# A minibinder for a bacterial Rha family transcriptional regulator

Target, a bacterial Rha family transcriptional regulator: IVEQNETHYVDSREVAEMIGKRHDNLVRDIKGYIKVLEDSSKLSSHNFFEESTYVNSQNTVQPCYLLTKKGCDIVANKMTGSKGILFTATYVDAFHKMDEYIKQQAQLNVPQTPMQE

Starting binder: MSLRRRRFREFLEELNRPSRANWRYAVIPVEFEDGRVFLIFIARGPNGKIVAFLFPGLSEEEAREFLEEFERLHQ

The predicted pose of the binder on its target:
């Protein structure tokens, strides 16, 4: 039996919208970040970015990335000004809320001892 | 059509694709005291991936409209 940990992501299309960048430009930037991470030998790019695809409005398969919280940290660190602040606040809160929601769902499936009032 | 409305429409279209049939979806609405709403849609895939779609800064009316569309189109 293989156990897998759940990994939380934000899609690069959502990231591009939040930072005001064309998605194809963000995809190119992320490829550059991955190269830097892999060249360092100290960090695995898979902890930050995962390759994925989507189908666009013209029904064509297009590349995208799924970003972990660490991946979003890298993108945010390349930004200045209010857009960077707003992006950071948004994804930090989203990852926190996702984690809380998933933990709440797991707790509902685990027997609990009633507490005395 | 606004950019956030277009993004939401694209999100709904993606949910209805056959490739997404085994995904499960939920929404976490976060309400602020000033009346703004942040909708976090969570897509949980069969391979253990959890992907968020984020709609911050909505008015109460926009949030209600998005939630109603989500329920109606995601049956």
């Amino acid at each position: 039996i293989v156990e897998q940990n759940e990994t939380h992501y934000v899609d690069s299309r959502e990231v591009a919208e939040m930072i005001g960048k064309r998605h194809d430009n963000l995809v190119r930037d992320i490829k550059g970040y991955i190269k830097v991470l892999e060249d360092s030998s100290k960090l695995s790019s898979h902890n930050f970015f995962e390759e994925s695809t989507y189908v666009n409005s013209q029904n064509t398969v297009q590349p995208c990335y799924l970003l972990t919280k660490k991946g979003c940290d890298i993108v945010a660190n390349k930004m200045t000004g209010s857009k960077g602040i707003l992006f950071t606040a948004t994804y930090v809160d989203a990852f926190h809320k996702m984690d809380e929601y998933i933990k709440q769902q797991a707790q509902l499936n685990v027997p609990q001892t009633p507490m005395q009032e | 059509m606004s950019l956030r409305r277009r993004r939401f429409r694209e999100f709904l279209e993606e949910l209805n694709r056959p490739s997404r049939a085994n995904w499960r979806y939920a929404v976490i609405p976060v309400e602020f005291e000033d009346g703004r709403v942040f909708l976090i849609f969570i897509a949980r895939g069969p391979n253990g991936k959890i992907v968020a779609f984020l709609f911050p800064g909505l008015s109460e009316e926009e949030a209600r409209e998005f939630l109603e569309e989500f329920e109606r189109l995601h049956q």

Every structure and binding outcome described here was computed, and none was measured.

## Helix 1 and the face of the sheet

Round 1 made the binder changes F11R/A26D/I50V, and predicted affinity increased. In helix 1, F11 had made no steady contact, whereas R11 formed a salt bridge with target E14, despite lying against the like-charged target R13. In strand 1, D26 kept alanine's contact with target Y101 and added a hydrogen bond to it. In strand 3, V50 retained the backbone hydrogen bonds to target T7 and Y9 and the contacts with H8 and I102, and also touched E6. The new polar pairings plausibly helped, though no change was isolated. This became the working design.

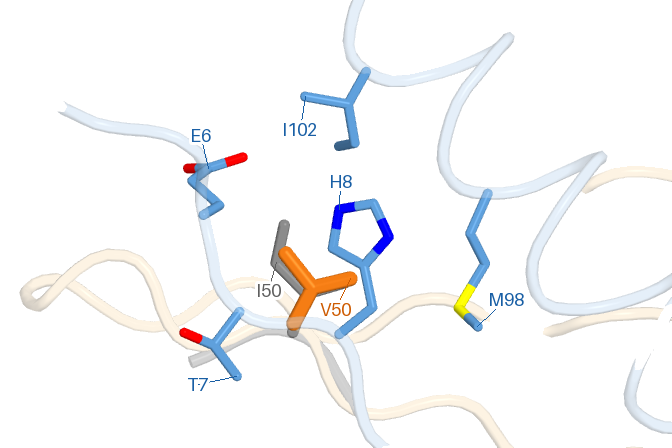
I50V near target E6, T7, H8, M98 and I102, with the old side chain gray, the new one orange and target residues blue. Throughout, dashed lines are the polar contacts of just the one model drawn; the description keeps to bonds found in a majority of the models.

In round 2, L15A/I42L was computed to be unfavorable and was dropped. Binder position 15 made no steady contact either way. In strand 2, I42 had touched target M98, and L42 also reached Y101 and I102. However, binder R11 lost its salt bridge, I40 left target K97, and G48 lost its backbone hydrogen bond to target T7. Those losses may have outweighed the wider hydrophobic contact.

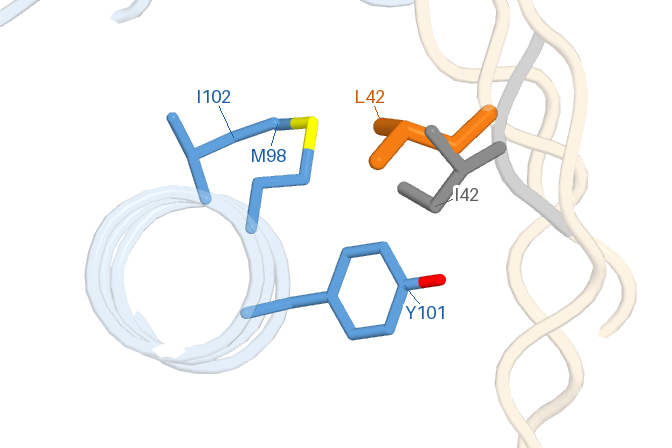
I42L beside target M98, Y101 and I102.

Round 3 tried I40F/F53Y/E68R. Predicted affinity decreased sharply, and the variant, which could not be placed reliably, was discarded. Binder I40 had rested against target A94 and K97, and F53 against target D11 and E14, while E68 had no steady partner. A phenyl ring at 40 may have been too bulky against the target helix, but the cause remained unresolved.

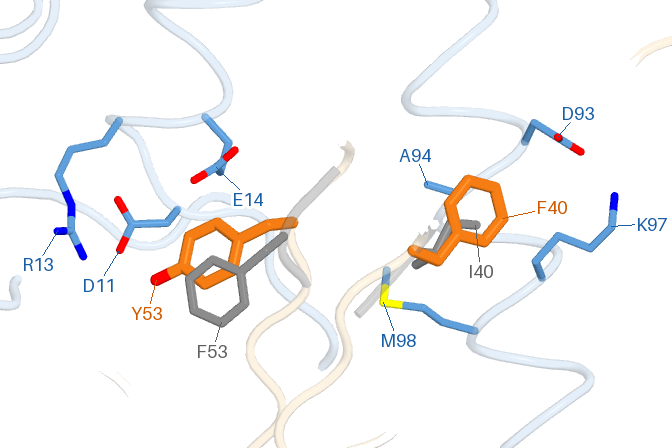
I40F and F53Y laid onto the earlier pose, near target D11, E14, A94 and K97.

## The loops and strands 2 and 3

With R17L/G48S in round 4, predicted affinity fell steeply and the binding mode became uncertain, so neither change was kept. Binder loop residue R17 had touched target V55, and G48 had hydrogen-bonded to the backbone of target T7. Glycine allows backbone shapes that serine disfavors, which may have mattered at the start of strand 3.

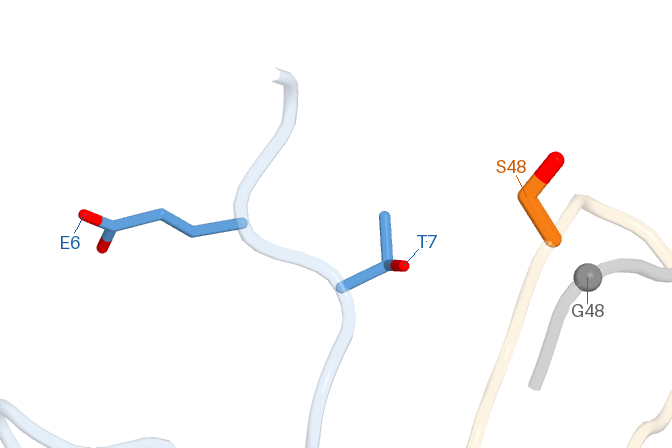
G48S beside target E6 and T7.

R11Y/L54N, in round 5, was computed to be strongly unfavorable and was set aside, with no dependable placement on the target. Tyrosine could not replace the charge that binder R11 offered target E14. Binder L54 had sat among target V10, M18 and A94, a nonpolar patch that would probably leave an asparagine amide short of hydrogen-bond partners.

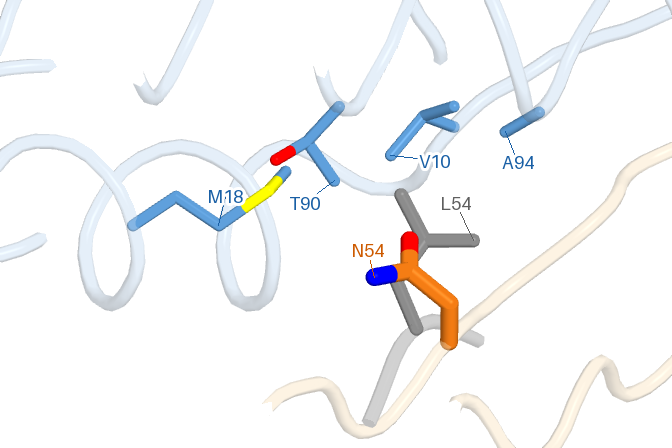
L54N laid onto the earlier pose, near target V10, M18, T90 and A94.

Round 6 introduced N22G/F41L, and predicted affinity increased. Neither binder position, one in a loop and one in strand 2, touched the target steadily before or after. Elsewhere, binder A52 gained a backbone hydrogen bond to target D11, extending the strand pairing, while binder R20 came near the like-charged target R13. The benefit was presumably indirect, and both changes joined the working design.

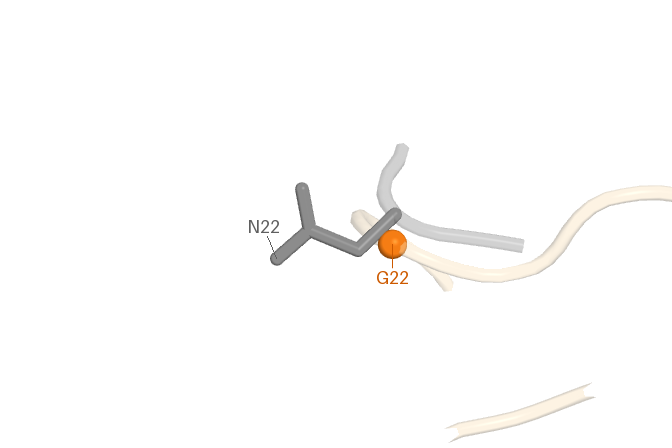
N22G, with no target residue close enough to be drawn.

Predicted affinity decreased greatly for R17Y/F38Q/V51L in round 7, and the set was dropped. Binder Y17 still touched target V55 but lacked arginine's hydrogen bond to N59. Binder F38 had covered target T90 and A94, whereas Q38 only grazed D93. L51 kept valine's partners, target Y9 and L66, but its neighbor A52 lost the bond to target D11. Removing the ring from a largely nonpolar surface was one plausible cost.

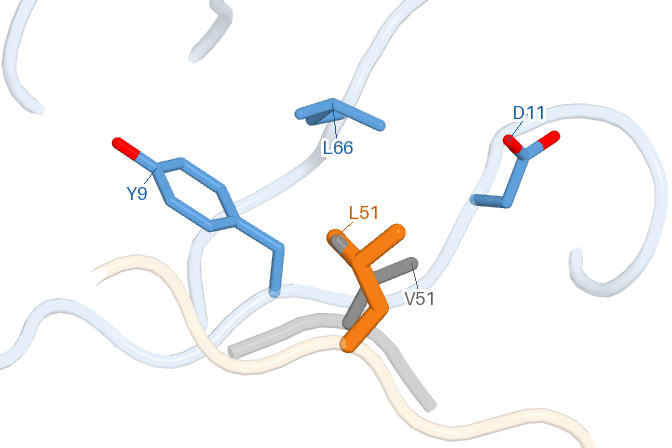
V51L beside target Y9, D11 and L66.

Round 8, R17M/P56M, was computed to be highly unfavorable and was not carried forward. Binder M17 held neither of arginine's partners. In the loop after strand 3, P56 had touched target T90, while M56 met target M18 and made a backbone hydrogen bond to target E14. The binder shifted, and although its R4 gained a salt bridge to target E17, its R11 and E14 lost theirs. Proline's rigidity may have helped hold the earlier placement.

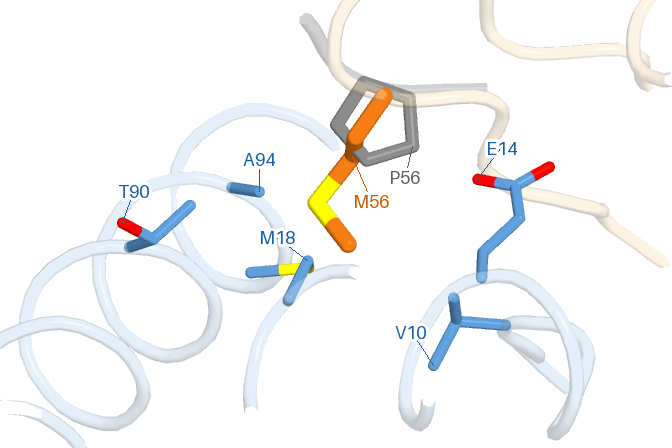
P56M with the old binder laid onto the new pose, near target E14, M18 and T90.

## The sheet and its flanking residues

In round 9, I28V/P56Y lowered predicted affinity greatly and was rejected, leaving no trustworthy model of the complex. Binder I28 had leaned on target Y101, and P56 on target T90. The shorter valine may have reached the ring less well, and tyrosine lacked proline's backbone restraint.

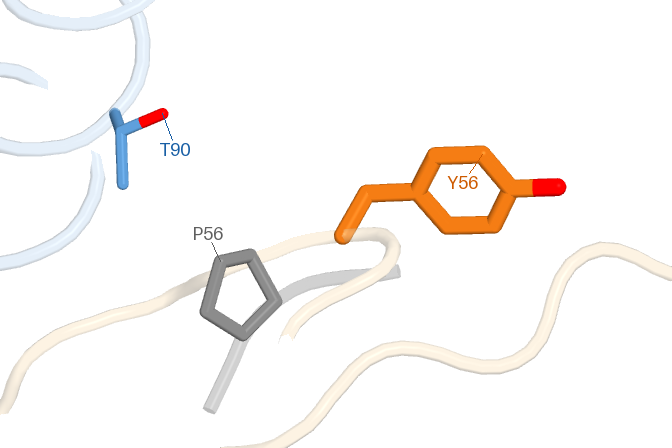
P56Y laid onto the earlier pose, beside target T90.

For F38Y/A52V in round 10, predicted affinity decreased steeply, the binder's position became unclear, and the working design stood. Tyrosine added a hydroxyl to the ring that had covered target T90 and A94. Binder A52 had bonded to the backbone of target Y9 and D11 with its methyl against M98, where a branched side chain might have crowded the paired strands.

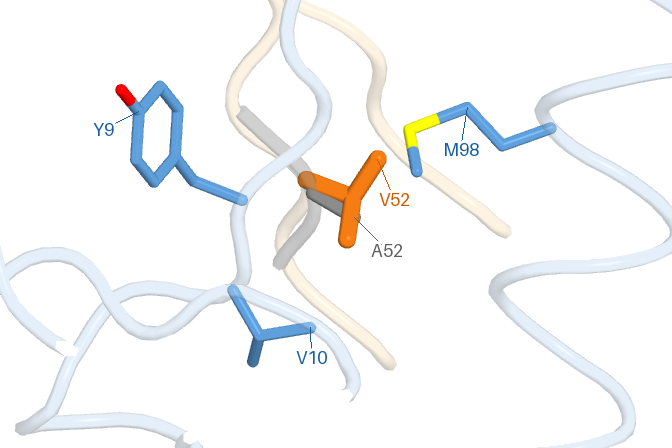
A52V near target Y9, V10 and M98.

Round 11 tested R11W/P56S, which was computed to be very unfavorable and was discarded. Binder W11 had no steady partner in place of arginine's contacts with target R13 and E14. S56 only brushed target E14, having left T90, and binder G48 lost its bond to target T7. Both the missing charge and a looser loop could have contributed.

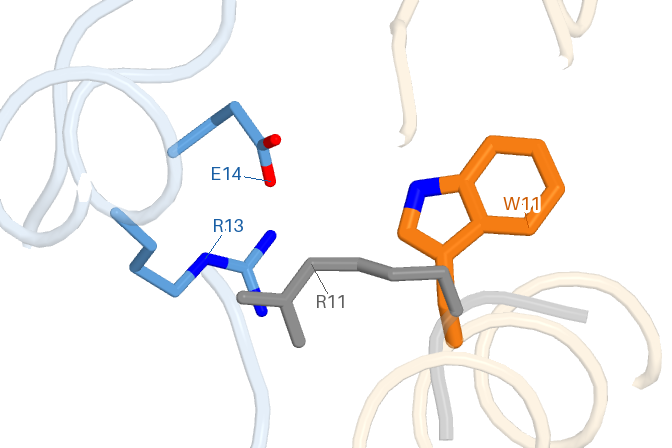
R11W beside target R13 and E14.

R17V/V51W brought a large decrease in predicted affinity in round 12 and was dropped, with no reliable binding geometry. Valine at 17 could not supply arginine's hydrogen bond to target N59. Tryptophan may have been too large for the spot binder V51 occupied against target Y9 and L66.

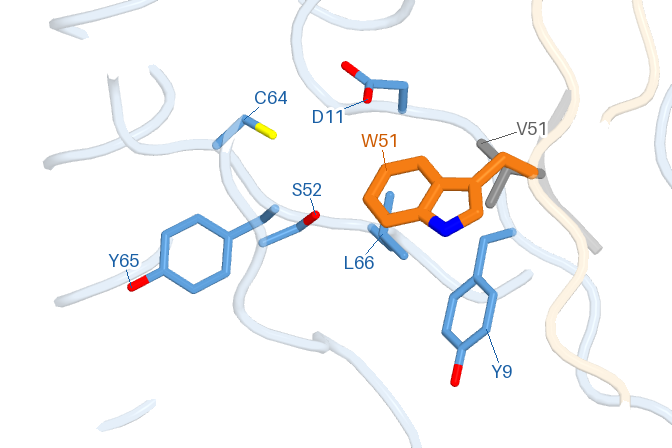
V51W laid onto the earlier pose, near target Y9, D11, C64 and L66.

Round 13 paired R7K/A52L; predicted affinity decreased markedly, and neither change was retained. Binder K7 preserved arginine's salt bridge to target E17. L52 still touched target M98 and bonded to Y9, but lost the backbone bond to D11. Binder D26 and I40 also lost their side-chain packing against target Y101 and K97, respectively. As with valine, extra bulk at 52 may have pushed the sheet away.

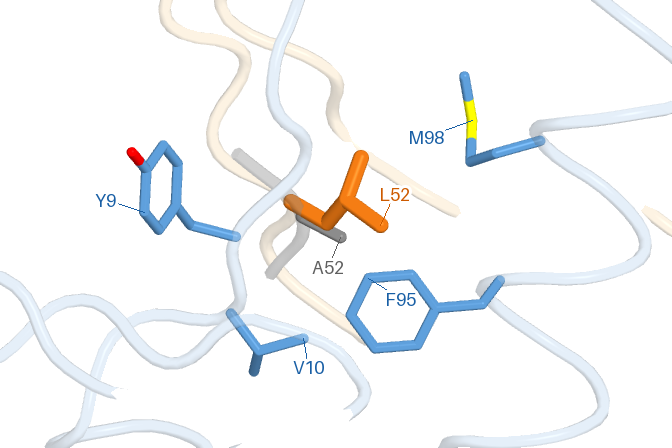
A52L near target Y9, V10, F95 and M98.

## The helices and the strands

In round 14, L3H/F53Y was computed to be favorable and entered the working design. Binder L3 had made no steady contact, whereas H3 hydrogen-bonded to target E17. Y53 kept phenylalanine's contacts with target D11 and E14, acidic surroundings that could suit a hydroxyl, and binder R20 no longer lay near target R13. The changes were not separated, but the result suggested that F53Y alone had not caused the decrease in round 3.

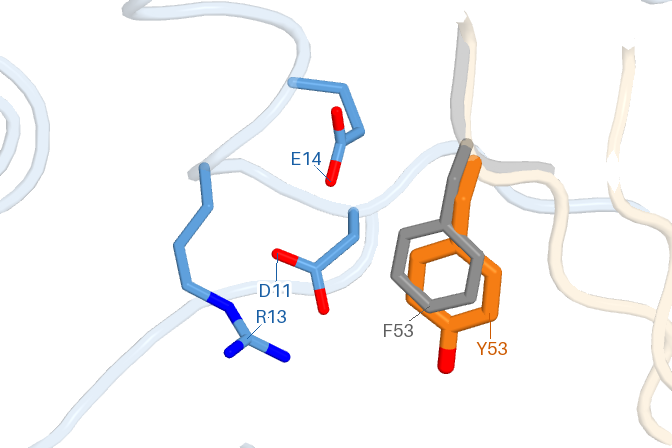
F53Y beside target D11, R13 and E14.

Predicted affinity decreased with P18L/I42L in round 15, and the pair was dropped. Binder position 18 had no steady contact either way, but its neighbor R17 left target V55. L42 added target I102 to isoleucine's contacts with M98 and Y101. As in round 2, leucine's longer reach brought no net predicted gain, though it again had a companion change.

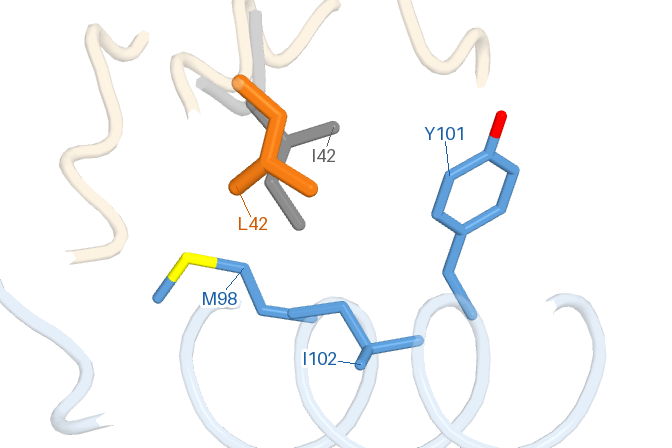
I42L beside target M98, Y101 and I102.

F66M/L67V, in round 16, was computed to be strongly unfavorable and was not kept. Neither helix 2 position touched the target steadily before or after. Even so, binder R17 left target V55, I40 left target A94, and R44 lost a salt bridge to target E6. Direct contacts did not explain this; the binder's own core may have been disturbed.

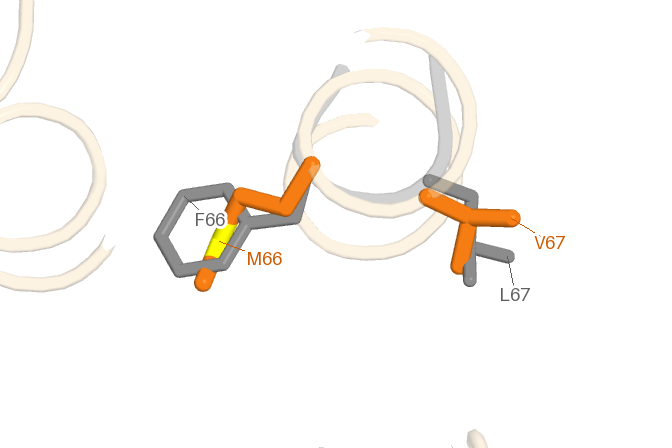
F66M and L67V with the old binder laid onto the new pose, and no target residue close enough to be drawn.

Round 17 applied R11N/K49R/V50I. Predicted affinity decreased sharply, and the working design stayed unchanged. Binder N11 scarcely reached target E14, and R49 kept lysine's contact with target Y9 but not its salt bridge to E50. I50 retained the strand pairing but no longer touched target E6. The binder shifted, losing the bonds from its R44 and G48 as well. The lost charge pairs were a likely cost.

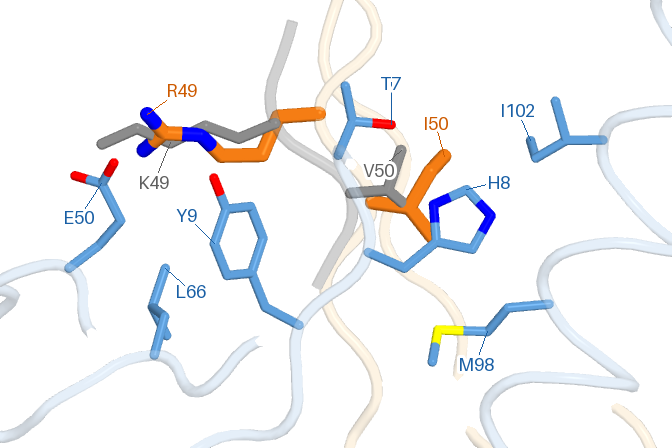
V50I and K49R near target T7, H8, Y9, E50 and I102.

In round 18, V27I/G45F/L54I was computed to be highly unfavorable and was discarded. Binder positions 27 and 45 made no steady contact in either form, and I54 kept leucine's partners, target V10, M18 and A94. However, binder G48, V51 and P56 lost their contacts with target T7, Y9 and T90, respectively. A distortion along strand 3 was possible, but its source was unclear.

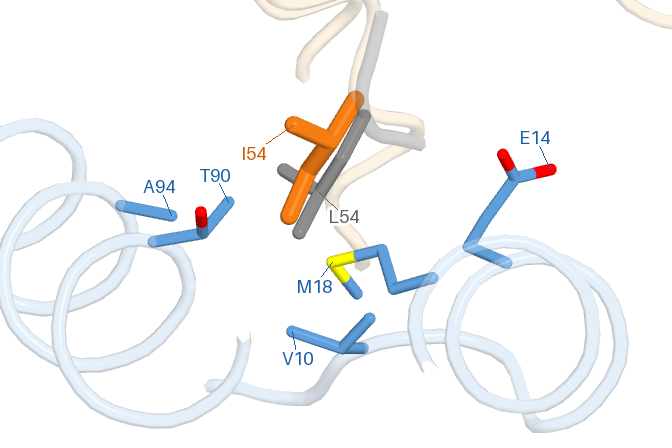
L54I near target V10, E14, M18, T90 and A94.

## What the target wants

The best design came from round 14 and carried L3H/F11R/N22G/A26D/F41L/I50V/F53Y. Its predicted affinity was far above that of the start, and its interface was modelled with confidence.

Final binder: MSHRRRRFRERLEELNRPSRAGWRYDVIPVEFEDGRVFLILIARGPNGKVVAYLFPGLSEEEAREFLEEFERLHQ

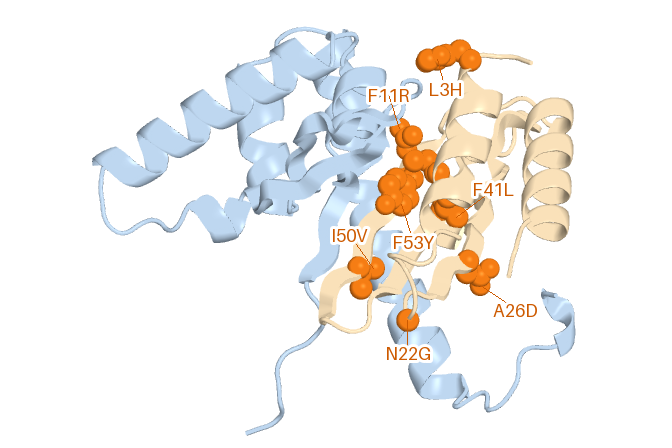
The whole final complex, with the target pale blue, the binder pale orange and side chains that differ from the start as orange spheres.

The predictions favored a binder strand paired with target T7, Y9 and D11 through the backbone of G48, V50 and A52. Along it, they favored glycine at 48, lysine at 49 for target E50, compact valines at 50 and 51, alanine at 52, an aromatic ring at 53, and leucine at 54 for target V10, M18 and A94.

Against the target helix running from T90 to I102, the favored surface was hydrophobic, made of binder I28, V30, F38, I40, I42 and P56. Polar partners bordered it, with binder D26 meeting target Y101 and R44 meeting target E6. In helix 1, the predictions favored H3, R7 and R11 facing target E14 and E17, and binder E14 facing target R13.

Every variant that replaced binder R11, R17, F38, L54 or P56, or enlarged V51 or A52, had much lower predicted affinity, as did the one that trimmed F66 and L67. Because changes always came in groups, these remain inferences, but the predictions favored avoiding lost charge pairs, added bulk on the paired strand and disturbance of helix 2.